# Mutating a nanobody against an actinomycete nucleotidyltransferase family protein

The starting design was a 123-residue nanobody modelled against a nucleotidyltransferase family protein from Actinomycetes, possibly a single domain of it.

Target: MSYREVLRMLLAELGQVSEPWVISGSAALALHGLPVTPADIDVESTAAGAGAIGVRLSAFEIQPVRFSGTILLRSHFGRFLVGGMPVEVIGDLRIRGRHGWSEPFGAGRAAVRVQTEFGPVPVAARDALAAQYAALGRPDRARLVSGEGPR

Starting design: QVQLVESGGGLVQAGGSLRLSCAASESLHPDYAMGWFRQAPGPEREFVATIRGAGDSTYYRNSVKGRFTISRDNAKNTVYLQMNNMKPEDTAVYYCAAERLGRRRSFSPTMYWGQGTQVTVSS

Structure prediction before any mutation:
């Protein structure tokens, strides 16, 4: 199943979630028109939003939404398999930089609506994605996502 | 496949020192952050220390800062944790971990873990 078909299913399942959420990661890059073929879909929200999304997606659960702390990442994280595609749910994402942990990335602050064949989709804004890639030590990807695409 | 093997654990008296080593099966720098976590009785592994990047940027949990030092020897593919002035609260299984920098397609938390080495601090 294509990522766009899976996105349609997610929009149907997540329509009742009251917490702010956005499509992020490579699917967000593709929705912004960058030449990327997503292999998964990342959904970013608050910690409470990630929990609520996890309940909605419980039939597809591989890994329940719970706090996860790694060297580079802290978040409320869960994994789901929707239409044969991995879907990752991420709440209150923090990324470790040189001097410590970032504040949580705010899903609702940096959302844009992208028109698709199934209506508007909330997508992480390009500047929010650029900040995340910069924090991960990817200034090349950060410049790509923040720059003017082909016109 | 990245494989990590810890060594250097054991029994030490309070105030003593111990040095942990973590040997990697391949060269991980500069593409990985390396670190140490520990687990006392209870459900969670807690962060201890990390080292990343070519400049050896380090970061420590507050309770070990000034007592523990993380370092690495890239020629030996080995990361060290020097633990000084040890306290009974430092008793735990210590795990080496590695996490890939910068080549992620998503933000999924994925780490390679060693098998762990027991550290016991007696009073």
């Amino acid at each position: 199943m294509s990522y766009r078909e899976v996105l349609r299913m997610l929009l149907a399942e997540l329509g009742q979630v009251s917490e702010p959420w956005v499509i992020s990661g490579s699917a967000a890059l593709a929705l912004h028109g960058l030449p990327v073929t997503p292999a998964d879909i990342d959904v970013e929200s608050t910690a409470a939003g990630a929990g609520a999304i996890g309940v909605r997606l419980s039939a597809f659960e591989i890994q329940p939404v719970r706090f996860s702390g790694t060297i580079l990442l802290r978040s409320h994280f869960g994994r789901f398999l929707v239409g044969g595609m991995p879907v990752e749910v991420i709440g209150d994402l923090r990324i470790r930089g040189r001097h410590g942990w970032s504040e949580p990335f705010g899903a609702g602050r940096a959302a844009v609506r992208v028109q698709t064949e199934f209506g508007p989709v909330p997508v992480a804004a390009r500047d929010a994605l650029a900040a995340q890639y910069a924090a991960l030590g990817r200034p090349d990807r950060a410049r790509l996502v923040s720059g003017e695409g082909p016109r | 496949q990245v494989q990590l093997v810890e060594s250097g654990g054991g029994l030490v008296q309070a105030g003593g020192s111990l040095r942990l080593s973590c040997a990697a099966s391949e060269s991980l720098h500069p593409d990985y952050a390396m670190g140490w976590f520990r687990q006392a009785p209870g459900p969670e592994r807690e962060f201890v220390a990390t080292i990343r990047g070519a400049g050896d940027s380090t970061y420590y949990r507050n309770s070990v800062k000034g007592r523990f030092t993380i370092s690495r020897d890239n020629a030996k593919n080995t990361v060290y944790l020097q633990m000084n002035n040890m306290k009974p609260e430092d008793t735990a299984v210590y795990y080496c971990a590695a996490e890939r920098l910068g080549r992620r397609r998503s933000f999924s938390p994925t780490m390679y873990w060693g098998q762990g080495t027991q550290v016991t601090v007696s009073s």

Numbering is sequential along each chain, not an antibody scheme. Every structure and binding outcome here was computed, not measured.

The nanobody gripped the target's T70–I71–L72 loop with A33, F37, T50, E99, L101 and M111. In CDR2, R52 and Y59 met the target's R96. In CDR3, F107 lay against the target's I90, L93, Q132 and L136, and P109 against its S68 and F77.

## G35→S

G35, in the binder's CDR1, only grazed the target's I71. Introducing serine brought a large decline in predicted binding. The mutant had no reliable pose, so contacts offer no explanation, but there may be little room beside I71.

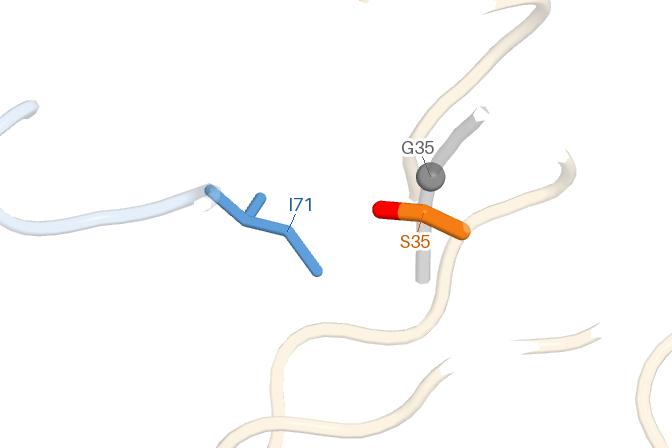
G35→S beside the target's I71, with the old side chain gray, the new one orange and target residues blue. Here and below, any dashes link polar atoms that lie close in one sampled model; the text counts only contacts that most of the models share.

## G35→T

Consider threonine in place of the same glycine next to the target's I71: it worsened predicted binding. Again the pose was uncertain. Glycine may suit this spot, although crowding alone cannot explain why the larger threonine cost less than serine.

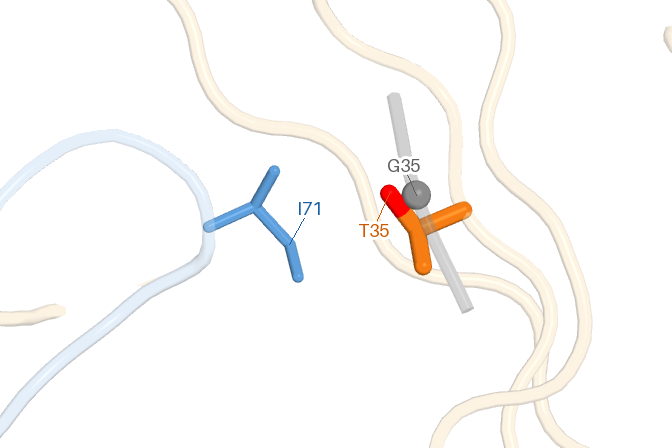
G35→T beside the target's I71.

## E99→L + L101→F

The binder's E99 hydrogen-bonded to the target's T70 and the backbone of I71 and L72, while L101 rested on L72. As a result of these mutations, much predicted affinity was lost. No dependable pose emerged. Leucine cannot replace a carboxylate's hydrogen bonds, a plausible cause, though F101 may have contributed.

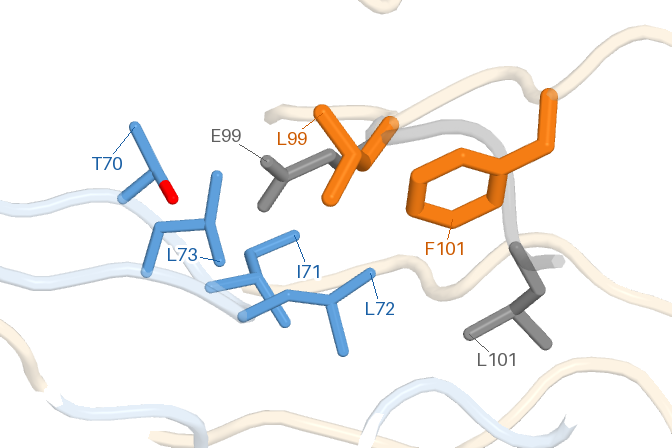
E99→L + L101→F laid onto the earlier design's pose, with the target's T70, I71, L72 and L73.

## M111→L

M111, in CDR3, leaned on the target's T70 and I71. Seemingly, the mutant's predicted affinity matched that of the starting design, which was retained. Leucine made the same contacts, and the binder's S57 gained a hydrogen bond to the target's R98 backbone. Either hydrophobic side chain apparently covers this patch.

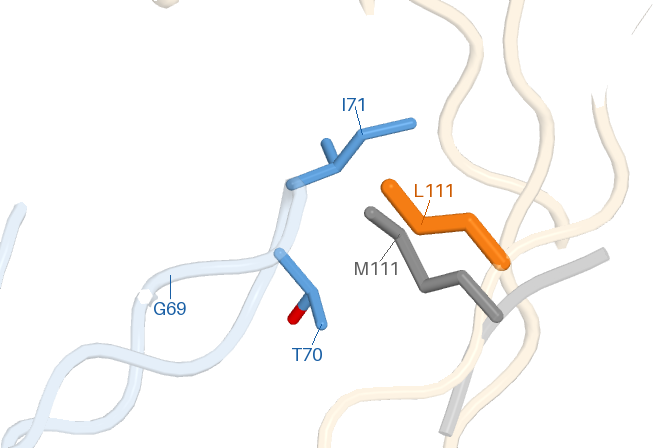
M111→L with the target's G69, T70 and I71.

## T50→V + A98→W + L101→K

The binder's T50 sat against the target's I71, A98 brushed it, and L101 touched L72. In this mutant, the modelled interaction was weakened. With no trustworthy pose, the cause is unclear; tryptophan's bulk or lysine's charge could each disturb the grip on a hydrophobic loop.

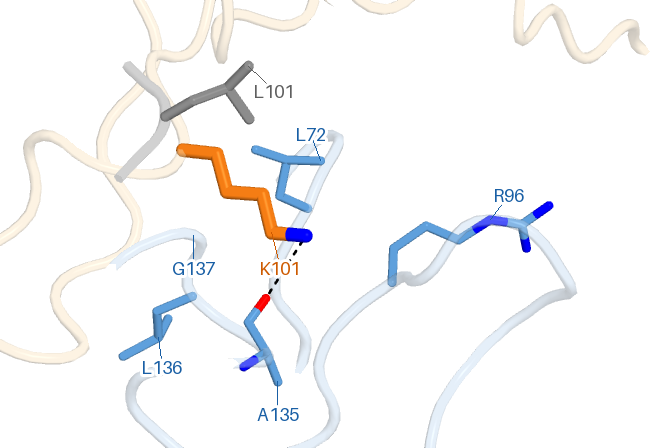
L101→K with the target's L72, R96, A135, L136 and G137.

## S106→G + S108→D

In CDR3, S106 hydrogen-bonded to the target's E88, and S108 lightly touched L73, F77 and E88. The mutant probably bound better, by prediction, and became the best design so far. G106 only skimmed the target's L136, but D108 formed a salt bridge with its R79, and the binder's R104 reached L73. The bridge may have outweighed repulsion from nearby E88, though neither mutation was tested alone.

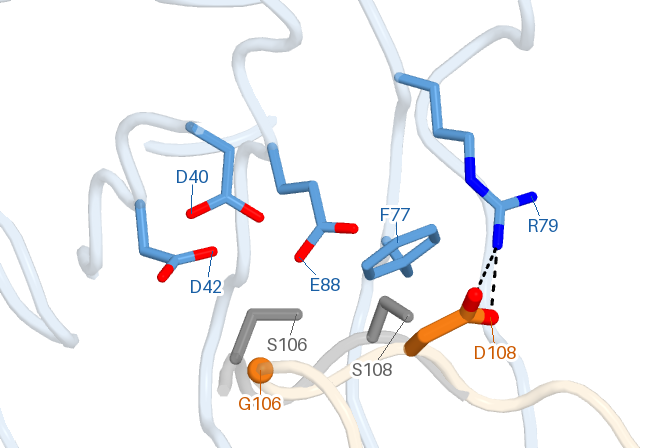
S106→G + S108→D with the target's D40, D42, F77, R79 and E88.

## T50→Y + Y59→W + L101→N

The binder's T50, Y59 and L101 contacted the target's I71, R96 and L72, respectively. Introducing these mutations gave a steep decline in predicted binding. The replacements kept those partners, and Y50 also reached R96, but the binder's R52, R104 and F107 lost contact with the target's L72, L73 and Q132, respectively. Larger CDR2 rings may have unseated the binder, and asparagine is a poor match for leucine.

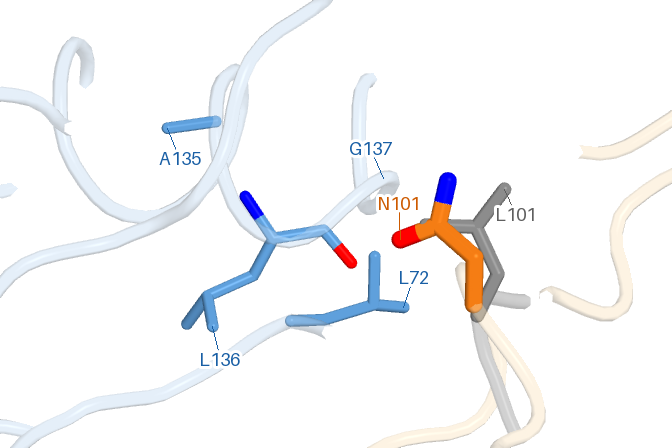
L101→N with the target's L72, A135, L136 and G137.

## G106→P

Consider proline for the binder's G106, which scarcely met the target's L136: predicted binding worsened. P106 pressed on L136 and the binder's R103 gained a backbone hydrogen bond to the target's R138. However, E99, R104 and P109 lost packing against the target's T70, L73 and S68, respectively. In this setting, the rigid ring may have traded one set of CDR3 contacts for another.

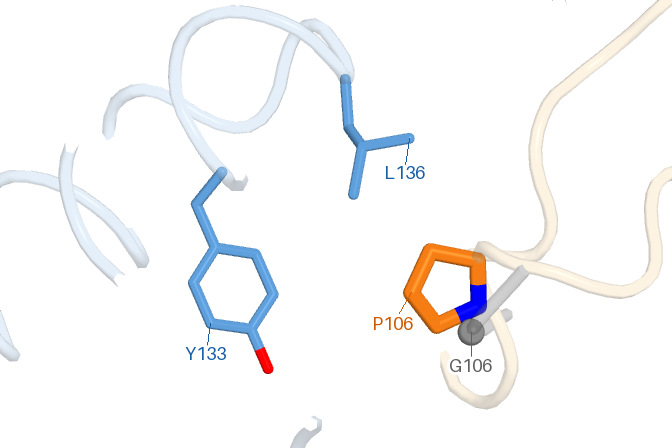
G106→P with the target's Y133 and L136.

## Y59→M

Y59, in CDR2, lay against the target's R96. As a result of the mutation, predicted affinity was gained, and M59 was carried forward. Methionine touched the target's G100 and W101 as well as R96. The binder's T50 and S57 gained hydrogen bonds to R96, and R52 moved from the target's L72 to G97. A slimmer, flexible side chain probably let CDR2 settle against this loop.

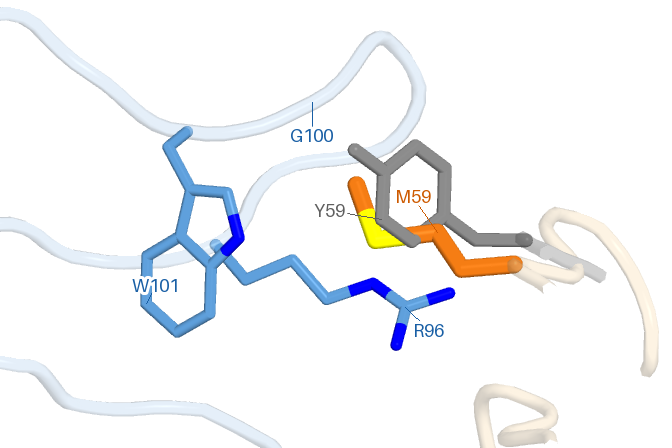
Y59→M with the target's R96, G100 and W101.

## T50→L + F107→L

The binder's T50 now touched the target's I71 and hydrogen-bonded to R96, while F107 nestled among D42, I90, L93, Q132 and L136. The mutant's predicted affinity appeared far lower than that of the best design so far. Its pose was unresolved, but losing a hydroxyl and an aromatic ring together plausibly weakened two anchors.

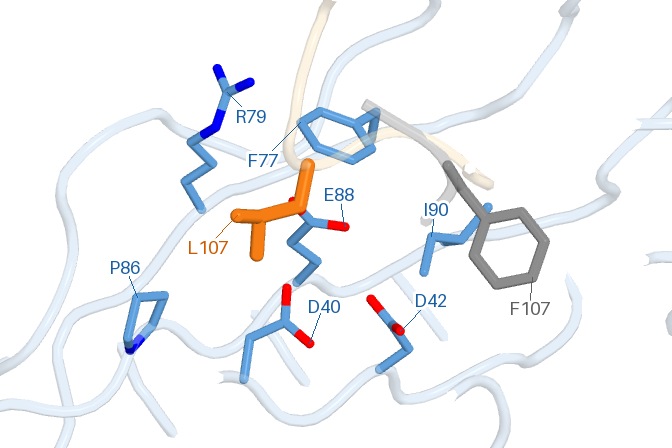
F107→L laid onto the earlier design's pose, with the target's D40, D42, F77, R79, P86, E88 and I90.

## G102→S + F107→S

The binder's G102 brushed the target's L136 and G137, and F107 occupied the patch around I90. In this mutant, the modelled interaction was greatly weakened. S102 made only glancing contacts, and S107 had just a backbone hydrogen bond to the target's E88. The binder's R52 and P109 also lost packing. Serine is probably too small and polar to replace the ring.

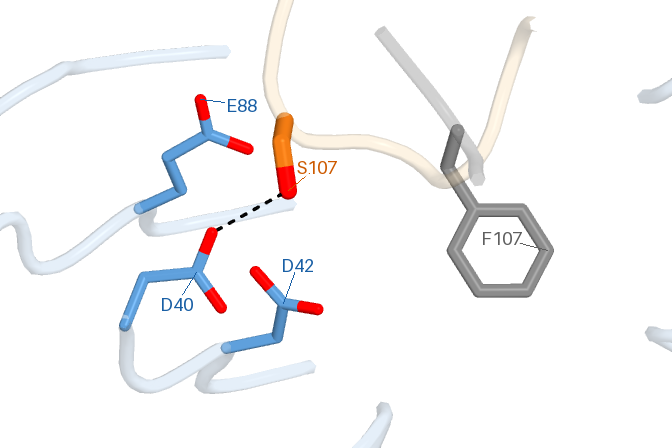
F107→S with the target's D40, D42 and E88, the old binder laid onto the new pose.

## L101→F + G102→L + D108→K

The binder's L101 touched the target's L72 and L136, G102 grazed L136 and G137, and D108 paired with R79. The mutant was predicted to bind much worse. F101 left L72 for the target's Y133 while keeping L136, L102 hardly reached R138, and K108 hardly reached E88. Losing the salt bridge and the L72 contact may both have mattered.

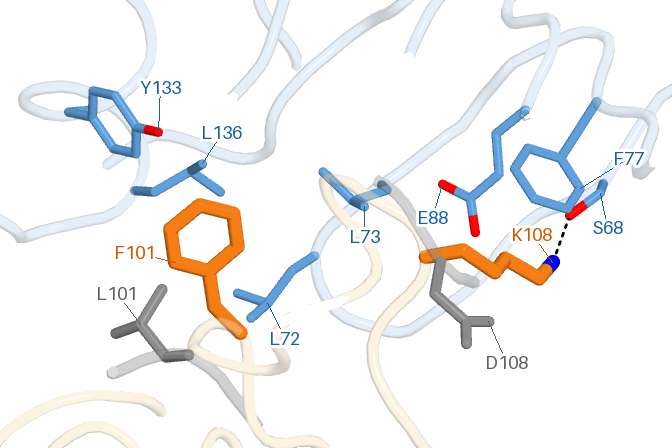
L101→F + D108→K with the target's S68, L72, L73, F77, E88, Y133 and L136.

## R52→S + F107→S

The binder's R52 lay along the target's G97 and R98, hydrogen-bonding to the G97 backbone, while F107 covered I90 and its neighbours. Introducing both serines brought a decline in predicted binding. The pose shifted: S52 only brushed the target's R96, S107 moved to S68, and the binder's P109 lost S68 and F77. Short side chains apparently could not hold the original seating.

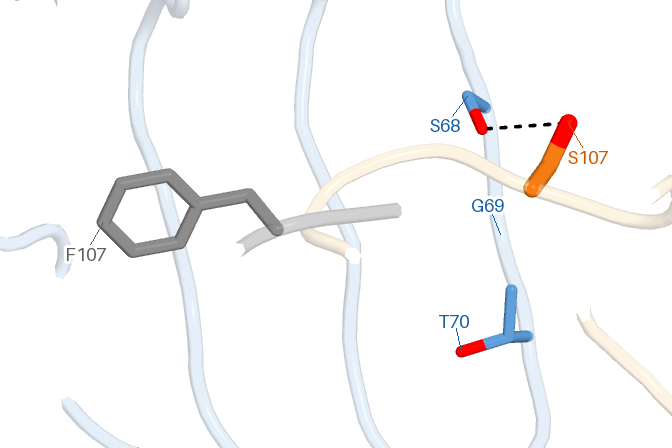
F107→S with the target's S68, G69 and T70, the old binder laid onto the new pose.

## G55→D + G106→P + P109→R

The binder's G55 had no steady contact, G106 skimmed the target's L136, and P109 rested on S68 and F77. Together, the mutations improved predicted binding, and all three were kept.

D55 formed a salt bridge with the target's R98. R109 stretched across its T70, L73 and F77 and hydrogen-bonded to S75. P106 met L136, and the binder's R103 again bonded to the target's R138, although D108 lost its bridge to R79. Since proline alone had hurt an earlier design, it may have needed these new neighbours, or been offset by them.

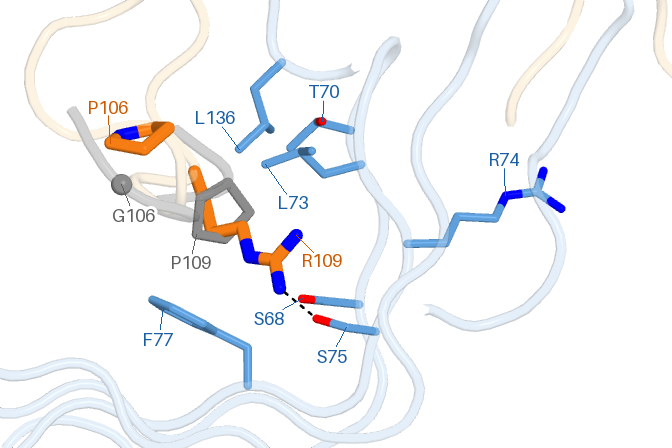
G106→P + P109→R with the target's S68, T70, L73, R74, S75, F77 and L136.

## G102→D

The binder's G102 now shared a backbone-to-backbone hydrogen bond with the target's L136. As a result of the mutation, predicted affinity was neither clearly gained nor lost, and glycine stayed. D102 merely grazed the target's L136, G137 and R138, and the binder's D55 lost its salt bridge. The contacts do not explain why these losses cost so little.

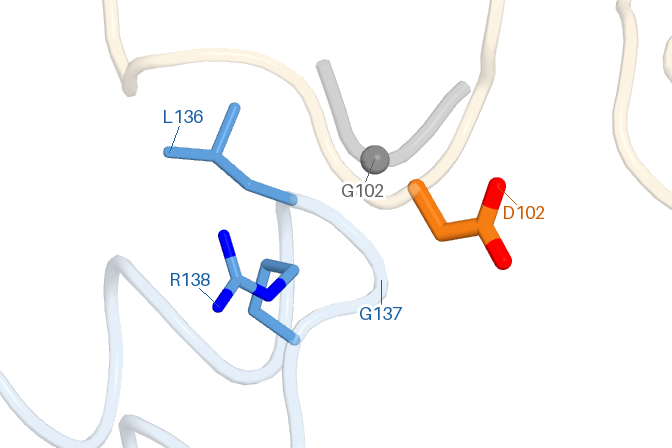
G102→D with the target's L136, G137 and R138.

## What this target wants from a binder

The best design overall carried G55→D + Y59→M + S106→P + S108→D + P109→R. It had a confidently modelled interface and far better predicted binding than the start.

Final design: QVQLVESGGGLVQAGGSLRLSCAASESLHPDYAMGWFRQAPGPEREFVATIRGADDSTMYRNSVKGRFTISRDNAKNTVYLQMNNMKPEDTAVYYCAAERLGRRRPFDRTMYWGQGTQVTVSS

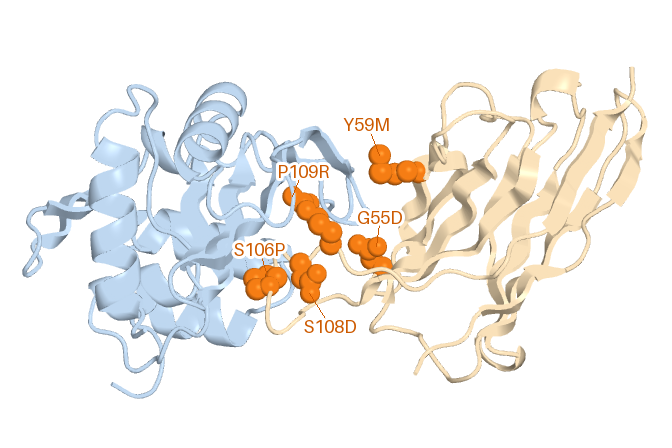
The final complex, target pale blue and binder pale orange, with side chains that differ from the start as orange spheres.

The predictions favor a close grip on the target's T70–L72 loop: a carboxylate at binder position 99 for hydrogen bonds, leucine at 101, methionine or leucine at 111, and glycine at 35. Against the target's R96–W101 loop, they favor flexible methionine at 59, the clearest single gain, supported by a small hydroxyl at 50 and arginine at 52. The target's I90, L93 and L136 appear to want phenylalanine at 107.

They also favor acids at binder positions 55 and 108 and long, hydrogen-bonding arginine at 109, though these helped only in combinations, and the D108 salt bridge did not persist. Proline at 106 depended on context.

The predictions argue against serine or threonine at 35 and, less directly because other mutations came along, against removing the carboxylate at 99, shrinking 107, enlarging 50, replacing leucine at 101 or reversing the charge at 108.